The surface covered by the binder was largely helical, a patch of methionines and aromatic rings with polar and charged side chains among them and a loop alongside. It belonged to a protein annotated as a viral A-type inclusion protein, from the Bacteroidota/Chlorobiota group, and may represent one domain of a longer chain. The binder was a nanobody of 116 residues. All structures and binding effects described here were computed, and however plausible, none was measured.

Target sequence: MRLIFLYVFILISCESKVDTHQSNMELLDDVVNIHDELMVKMKDLKSLKNELTQDGVEPDNQLILELDNARSSMMKFMKKFSEDFQFDKYPMDRESYQDIDEKGLSIVNDKLKGQKKIVLEVSELFETSIANAEAAIKN

Starting nanobody: EVKLVESGGGLVQPGGSLRLSCAASGSLFDFAKMGWYRQTPGKQRDLVADIDVIGFKSYGDSVKGRFTISRDNTKNTVYLQMNSLKPEDTAVYYCYGLGFDGVRYWGQGTQVTVSS

Predicted structure:
């Protein structure tokens, strides 16, 4: 009975570690994919701001402020990401998975969930500011 | 004070290769992105390539597929591998960094000459 409980505890611990690692890989992929999509759209923020300015829109107009806020929020996201994660450590360095325990995996999971929330908020700011600017330019 | 130091420029024949290096005096993580612009006499500086702090890479249309940007965070260095060089690639190549505050930092430039 004691040997059976020890065996079951070891199996549960191994399964939990693998599940958390898989969740971390999915979260990291989501964050990076959203980031890459936003990087492609960075030129649209600049182009739309320039077009509005040429049309006589003032710098303190809400359309301009929203485009600037979207860009600033992207820069803040990138800075926070670089503070939370290092290229030579898990999860950016996949070989470091062998050396990380379940507690470390859970800490990374929490950080990645936070990063995903932040980058989704930035994505919404891009979508809203771009849509509003495009609507204003059309008429 | 931020310093960017380029190296690796020179003279090469068409079809040849060069590798440029840019060493930052601080951490590469102090920049939102780093990369290379180039300038020919009488023209504006053009984007060649950049890489951001998360690893997203951008290339100018004329160099895509021939040039590769990379970074080594342990050496605080950004590299530009230039393959299949053409006479049109002749320029002064400037390392640059974009700070998170939006300020751009420039190196002194390195000459690349592609001539037969």
């Amino acid at each position: 009975m004691r040997l059976i409980f020890l065996y079951v505890f070891i199996l549960i611990s191994c399964e939990s570690k693998v599940d958390t690692h898989q969740s971390n890989m999915e979260l990291l992929d989501d964050v990076v994919n959203i980031h890459d999509e936003l990087m492609v759209k960075m030129k649209d923020l600049k182009s739309l701001k320039n077009e509005l300015t040429q049309d006589g829109v003032e710098p303190d107009n809400q359309l301009i402020l929203e485009l600037d806020n979207a860009r600033s929020s992207m820069m803040k996201f990138m800075k926070k990401f670089s503070e939370d994660f290092q290229f030579d450590k898990y999860p950016m360095d996949r070989e470091s998975y062998q050396d990380i325990d379940e507690k470390g995996l859970s800490i990374v999971n929490d950080k990645l969930k936070g990063q995903k929330k932040i980058v989704l908020e930035v994505s919404e700011l891009f979508e809203t500011s771009i849509a509003n600017a495009e609507a204003a330019i059309k008429n | 004070e931020v310093k960017l130091v380029e190296s690796g420029g020179g003279l090469v024949q068409p079809g040849g290769s060069l590798r440029l290096s840019c060493a930052a005096s601080g951490s590469l993580f102090d920049f939102a992105k780093m990369g290379w612009y180039r300038q020919t006499p009488g023209k504006q500086r053009d984007l060649v390539a950049d890489i951001d702090v998360i690893g997203f890479k951008s290339y100018g249309d004329s160099v895509k597929g021939r040039f590769t940007i990379s970074r080594d965070n342990t050496k605080n260095t950004v590299y530009l591998q230039m393959n299949s060089l053409k006479p049109e690639d002749t320029a002064v190549y400037y390392c640059y960094g974009l700070g998170f505050d939006g300020v751009r930092y420039w190196g002194q430039g390195t000459q690349v000459t592609v001539s037969s």

Residues are numbered sequentially along each chain, not by an antibody scheme. In the starting model, the nanobody's CDR2 loop set I54 among target residues H35, F77, M78 and F81, with V53 and F56 on neighboring surface and D52 hydrogen-bonded to the target's H35. From CDR3, L98 rested on the target's M75, and F100 on its M78 and K79. CDR1 placed A32 against the target's M75, while F29 joined framework residues R71 and N73 at the target's loop residue F87. Each variant was made from, and compared with, the best design so far, called the parent.

The first variant carried G99N in CDR3, and it came out far behind in the prediction. The glycine had only grazed the target's M75, yet with asparagine the complex could not be modelled with confidence. So small a contact does not explain the loss. Glycine allows backbone angles that most residues resist, and the loop may have needed that freedom.

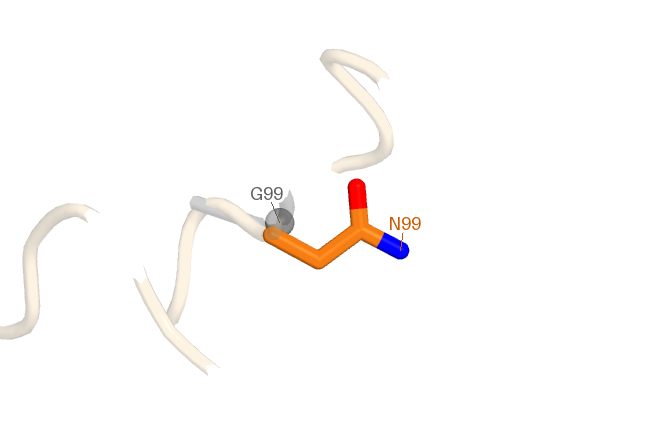
G99N, with the variant laid onto the parent's pose and no target residue near enough to draw; in the close-ups, old side chains are gray, new ones orange and target residues blue. These views use one predicted model apiece and draw its polar contacts as dashes; the discussion ignores those that don't recur across predictions.

With A32L in CDR1, computed binding went down sharply. The alanine's methyl group had lain against the target's M75, and the leucine variant found no reliable placement. Leucine is chemically a good partner for methionine, so the likelier difficulty was a lack of room for its extra carbons.

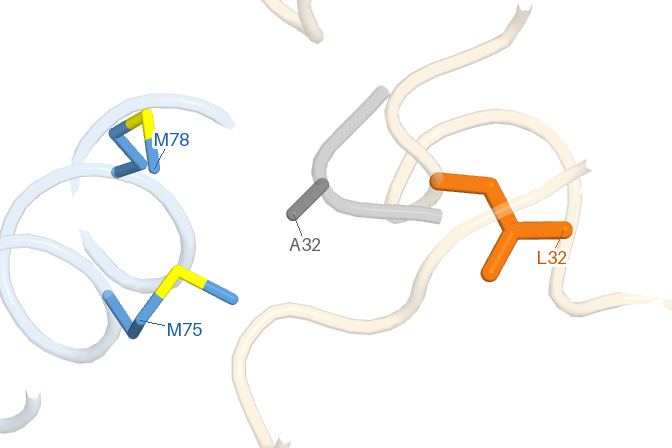
A32L overlaid on the parent's pose, with target residues M75 and M78.

I54S in CDR2 was paired with F100Y in CDR3, and the variant finished far behind its parent in the prediction. I54 had nestled among the target's H35, F77, M78 and F81, and F100 had covered M78 and K79; afterward, no trustworthy pose emerged. Serine would leave a mostly nonpolar hollow underfilled, and tyrosine would add a hydroxyl needing a partner. Either could have been responsible.

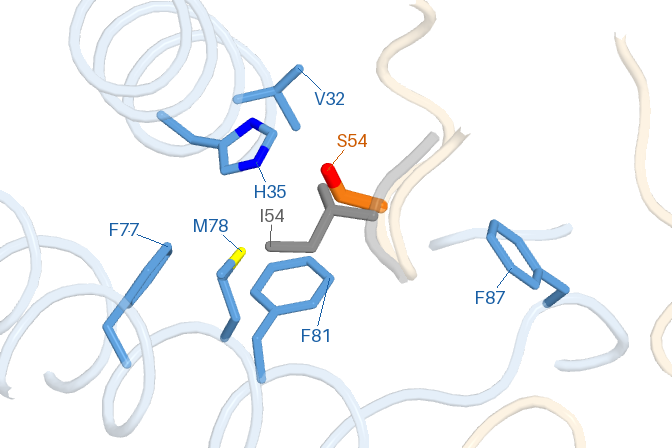
I54S on the parent's pose, among target residues V32, H35, F77, M78, F81 and F87.

F100D, made alone, brought a large fall in computed binding. The model gave no dependable arrangement in which to inspect the aspartate. Although the target's K79 might seem to invite an acid, much of a lysine side chain is hydrocarbon. The phenyl ring had probably been valuable as a broad nonpolar cover for that residue and M78, which a short carboxylate could not supply.

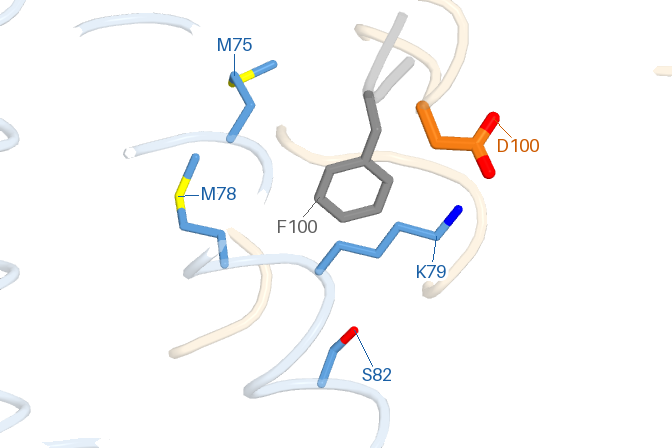
F100D superimposed on the parent's pose, near target residues M75, M78, K79 and S82.

Two CDR2 mutations, V53S and F56S, together put the design far behind in the prediction. V53 had leaned on the target's M78 and S82, and F56 had stretched across H35, D36, M39 and V40. With both replaced by serine, the binder's position became uncertain. Loss of nonpolar surface was a reasonable explanation, though this variant could not show which site mattered.

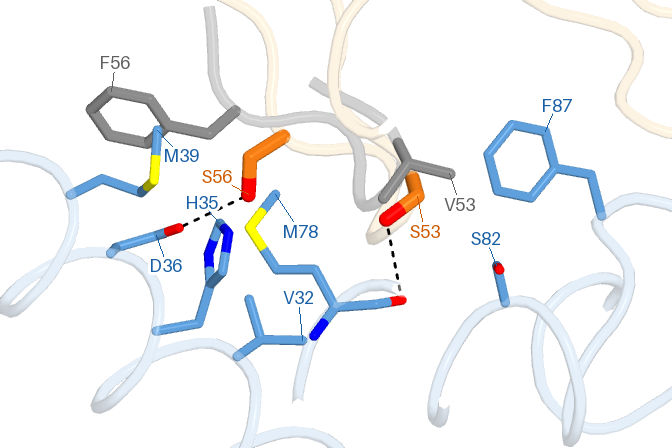
V53S and F56S, with target residues V32, H35, D36, M39, M78, S82 and F87.

When A32L was combined with V53I, computed binding again dropped steeply. Both mutations enlarged residues that had touched target methionines, A32 at M75 and V53 at M78, and no credible pose resulted. Since A32L had done similar damage alone, little could be learned about isoleucine at position 53, except that it provided no rescue.

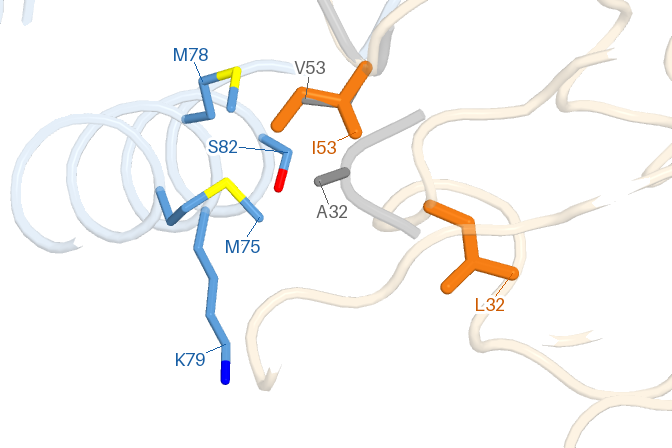
A32L and V53I laid onto the parent's pose, beside target residues M75, M78, K79 and S82.

F29S in CDR1 came out ahead in the prediction. The phenylalanine had rested against the target's F87, whereas serine merely brushed S82. Giving up an aromatic contact would usually be a cost, and the new contacts did not account for the gain. Perhaps a small polar residue let CDR1 settle more easily beside the target's loop. This variant became the parent.

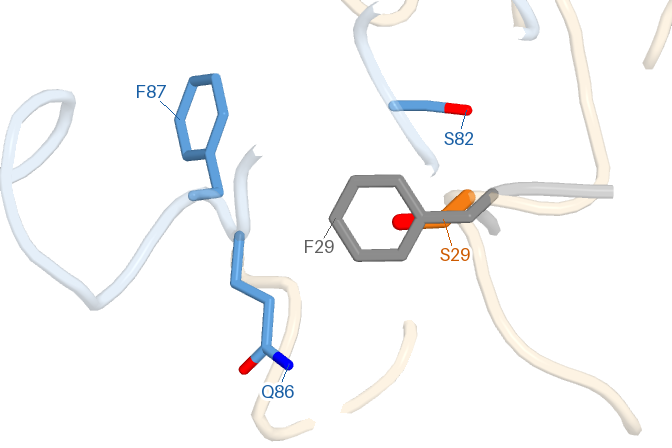
F29S, with target residues S82, Q86 and F87.

Next came I54L with F56S, both in CDR2, and computed binding went up. Leucine kept the isoleucine's contacts with the target's H35, F77 and F81 and also reached V32, plausibly because its branch lies farther from the backbone. At position 56, the ring's broad contact gave way to a hydrogen bond from serine to the target's D36, a natural pairing of hydroxyl and carboxylate. Elsewhere the binder's L98 regained contact with the target's M75, while its N73 left F87.

Neither mutation could be credited separately, but both were carried forward. Serine at 56 was evidently acceptable in this setting, which cast more suspicion on V53S in the earlier double-serine variant.

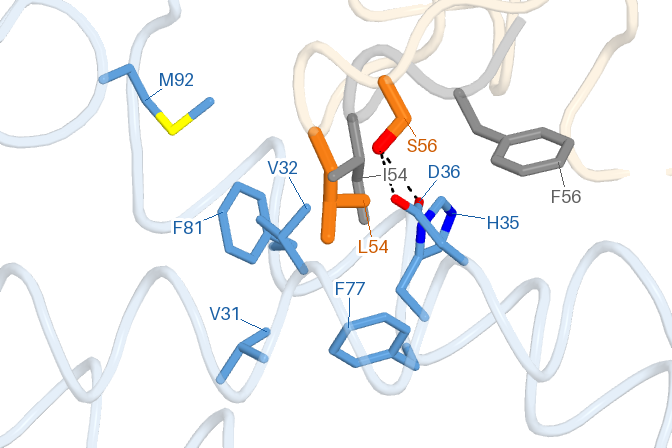
I54L and F56S, with target residues V31, V32, H35, D36, F77, F81 and M92.

The single CDR2 mutation V53A left the design behind in the prediction. Valine had touched both M78 and S82 of the target; alanine retained M78 but lost S82. The valine's methyl branches therefore seemed to fill useful space along that helix, in keeping with the poor showing of the variant that had serine here.

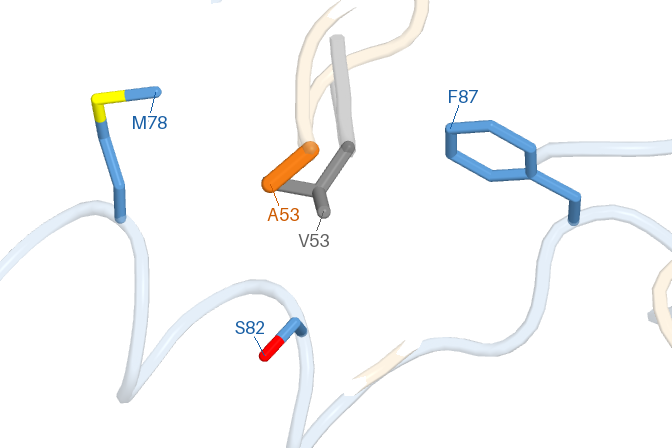
V53A, with target residues M78, S82 and F87.

Computed binding went down for the pair L54V in CDR2 and F100W in CDR3. The shorter valine still met the target's V32, H35 and F81 but no longer reached F77. Tryptophan kept the contacts with M78 and K79 and spread onto M75, while the binder's L98 lost its hold on that same methionine. The larger ring may thus have displaced a neighbor for little gain, and the valine may have left a gap. Their separate effects remained unknown.

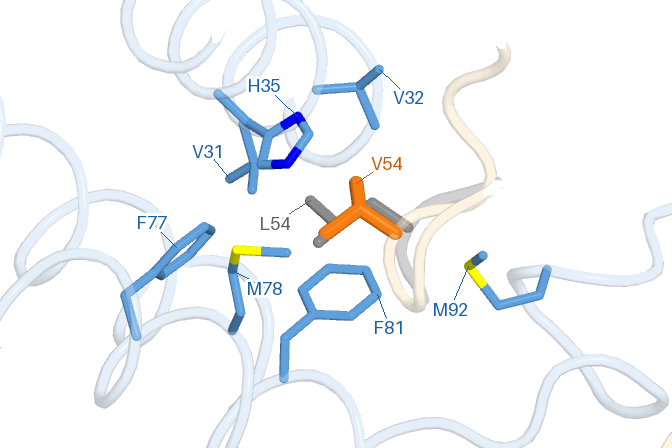
L54V, with target residues V31, V32, H35, F77, M78, F81 and M92.

A variant joining D52S in CDR2 to G102D in CDR3 moved ahead in the prediction. The binder's D52 had hydrogen-bonded to the target's H35 and lain against M78; serine made only glancing contact with these and with F87. G102 had had no lasting partner, but the new aspartate lay against the target's R71 and formed a salt bridge with it. The binder's I51 also came into contact with the target's F87.

The ion pair was an attractive explanation, and removing a charge from beside a methionine might have helped too. Neither mutation was tested alone, and both passed into the new parent.

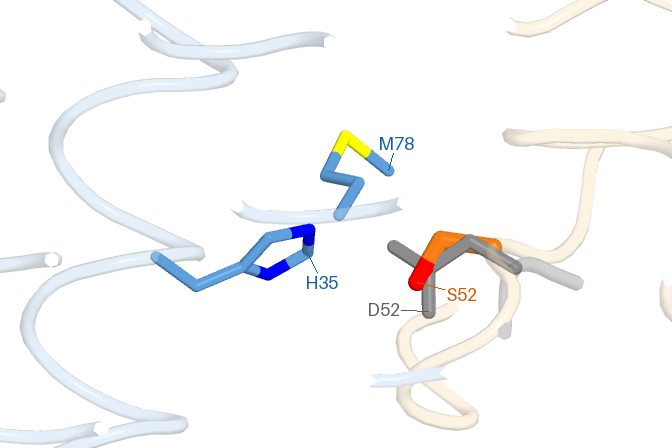
D52S, with target residues H35 and M78.

Glycines were introduced together by S29G in CDR1 and S56G in CDR2, and computed binding declined. Position 29 still skimmed the target's S82, but position 56 lost its hydrogen bond to D36. The binder's I51 parted from the target's F87, and L54 from V32. Although the binder's S52 gained a hydrogen bond to the target's H35 and a contact with M39, its R104 drew near the target's similarly charged K46. The lost hydroxyl, looser loops and charge repulsion could each have contributed.

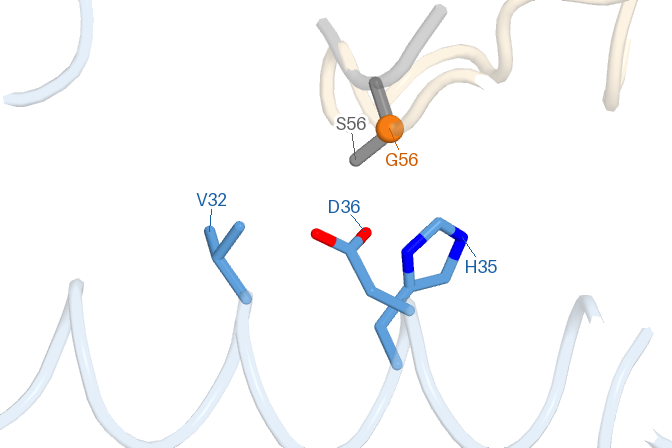
S56G, with target residues V32, H35 and D36.

S29L in CDR1 fell behind the parent in the prediction. Serine had lightly touched the target's S82; leucine added only a faint contact with Q86, and the binder's I51 lost F87. With polar neighbors, the leucine apparently had little to bury itself against. Serine had now outperformed both large nonpolar residues tried here.

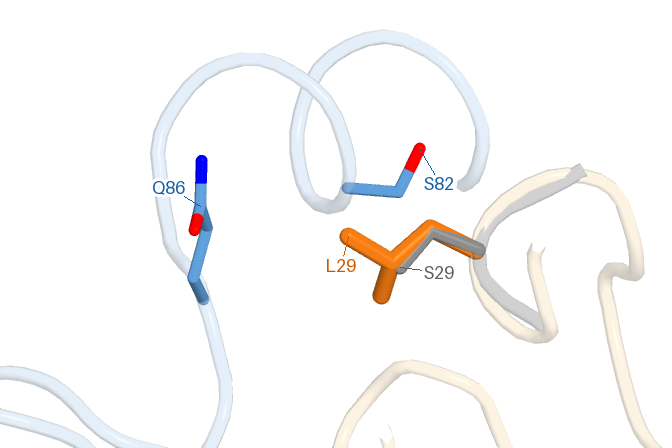
S29L, with target residues S82 and Q86.

For A32P in CDR1 with F100E in CDR3, computed binding went down by a wide margin. In this parent A32 lay against the target's M78, and proline preserved that contact. Glutamate, however, lost the ring's contacts with M78 and K79 and only grazed M75, while the binder's I51 slipped off the target's F87. The result echoed F100D and suggested that an acid was a poor substitute for the ring, though proline might also have strained CDR1.

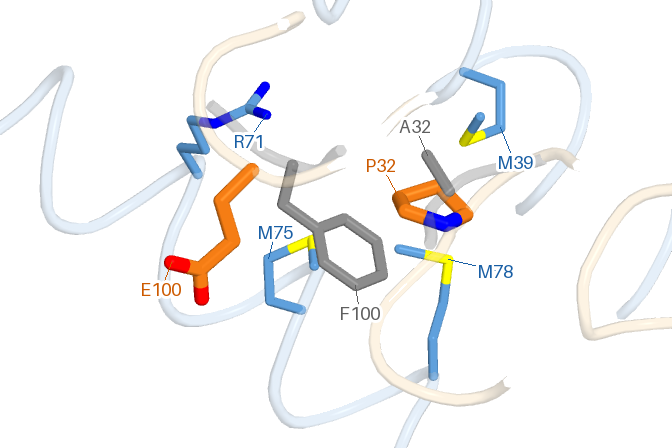
A32P and F100E, with the parent laid onto the variant's pose and target residues M39, R71, M75 and M78.

The CDR2 combination of L54Y and S56R came out far behind in the prediction. L54 had been surrounded by the target's V32, H35, F77, M78 and F81, and S56 had bonded to D36, but the variant could not be placed reliably. Tyrosine may have been too large for the hollow, or arginine too long to pair comfortably with an aspartate that serine could already reach.

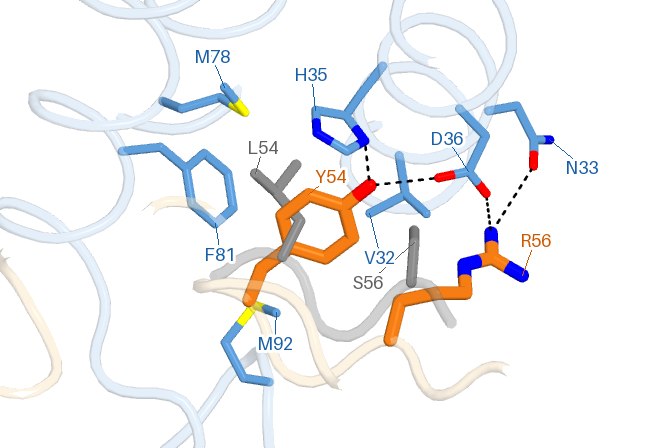
L54Y and S56R, with target residues V32, N33, H35, D36, M78, F81 and M92.

S52K and S56H, also in CDR2, lowered computed binding greatly. Where S52 had made only light contacts, lysine lay against the target's M39, and the binder's K33 lost its own contact there. Histidine touched the target's D36 without the serine's hydrogen bond. The binder's S29 gained a backbone hydrogen bond to the target's S82, but its I51 left F87. Crowding by the lysine and loss of the bond to D36 were both plausible causes.

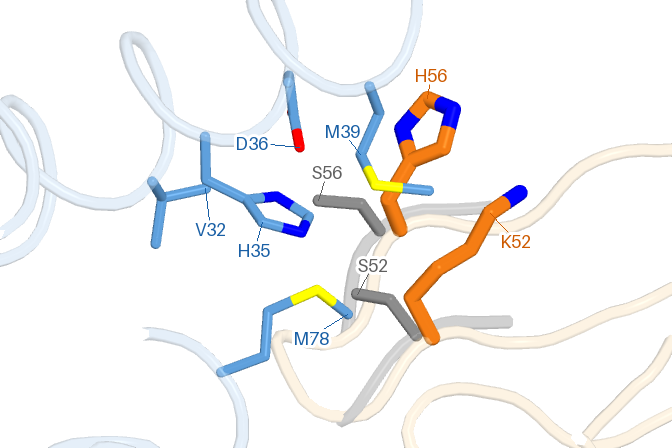
S52K and S56H, with target residues V32, H35, D36, M39 and M78.

The best design overall was therefore the parent that carried F29S, D52S, I54L, F56S and G102D. It stood far ahead of the starting nanobody in predicted binding, and its interface was modelled with confidence.

Final nanobody: EVKLVESGGGLVQPGGSLRLSCAASGSLSDFAKMGWYRQTPGKQRDLVADISVLGSKSYGDSVKGRFTISRDNTKNTVYLQMNSLKPEDTAVYYCYGLGFDDVRYWGQGTQVTVSS

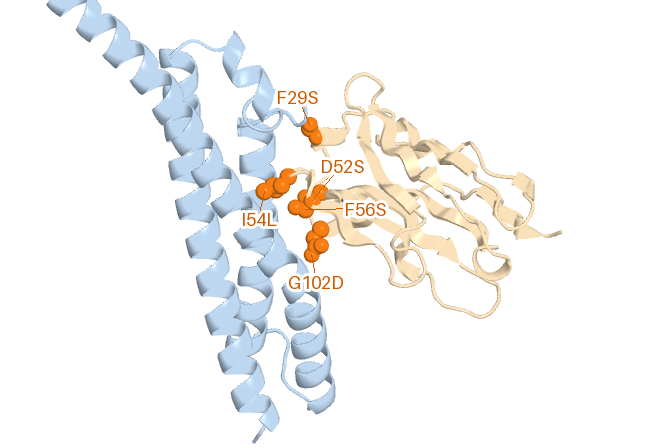
The whole final complex, with the target in pale blue, the binder in pale orange and the side chains that differ from the start as orange spheres.

The predictions favored a nonpolar center with closely matched side chains. On the binder, this meant leucine at 54 among the target's V32, H35, F77, M78 and F81, valine at 53 against M78 and S82, and phenylalanine at 100 over M78 and K79. In support, the binder's L98 met the target's M75, A32 met M78, K33 met M39, and I51 and framework R71 met F87. Around this center, the favored design used short polar residues: serines at 29 and 52, a serine at 56 bonded to the target's D36, and an aspartate at 102 paired with the target's R71. The choices at 52, 54, 56 and 102 were supported only as parts of pairs.

Single mutations argued against leucine at binder position 32, asparagine at 99, aspartate at 100, alanine at 53 and large nonpolar residues at 29. Less directly, the paired mutations discouraged a much smaller or larger residue at 54 and bulky basic residues at 52 and 56. In these models, the target favored nonpolar side chains sized to its methionines and aromatic rings, with small polar partners for the charges around them.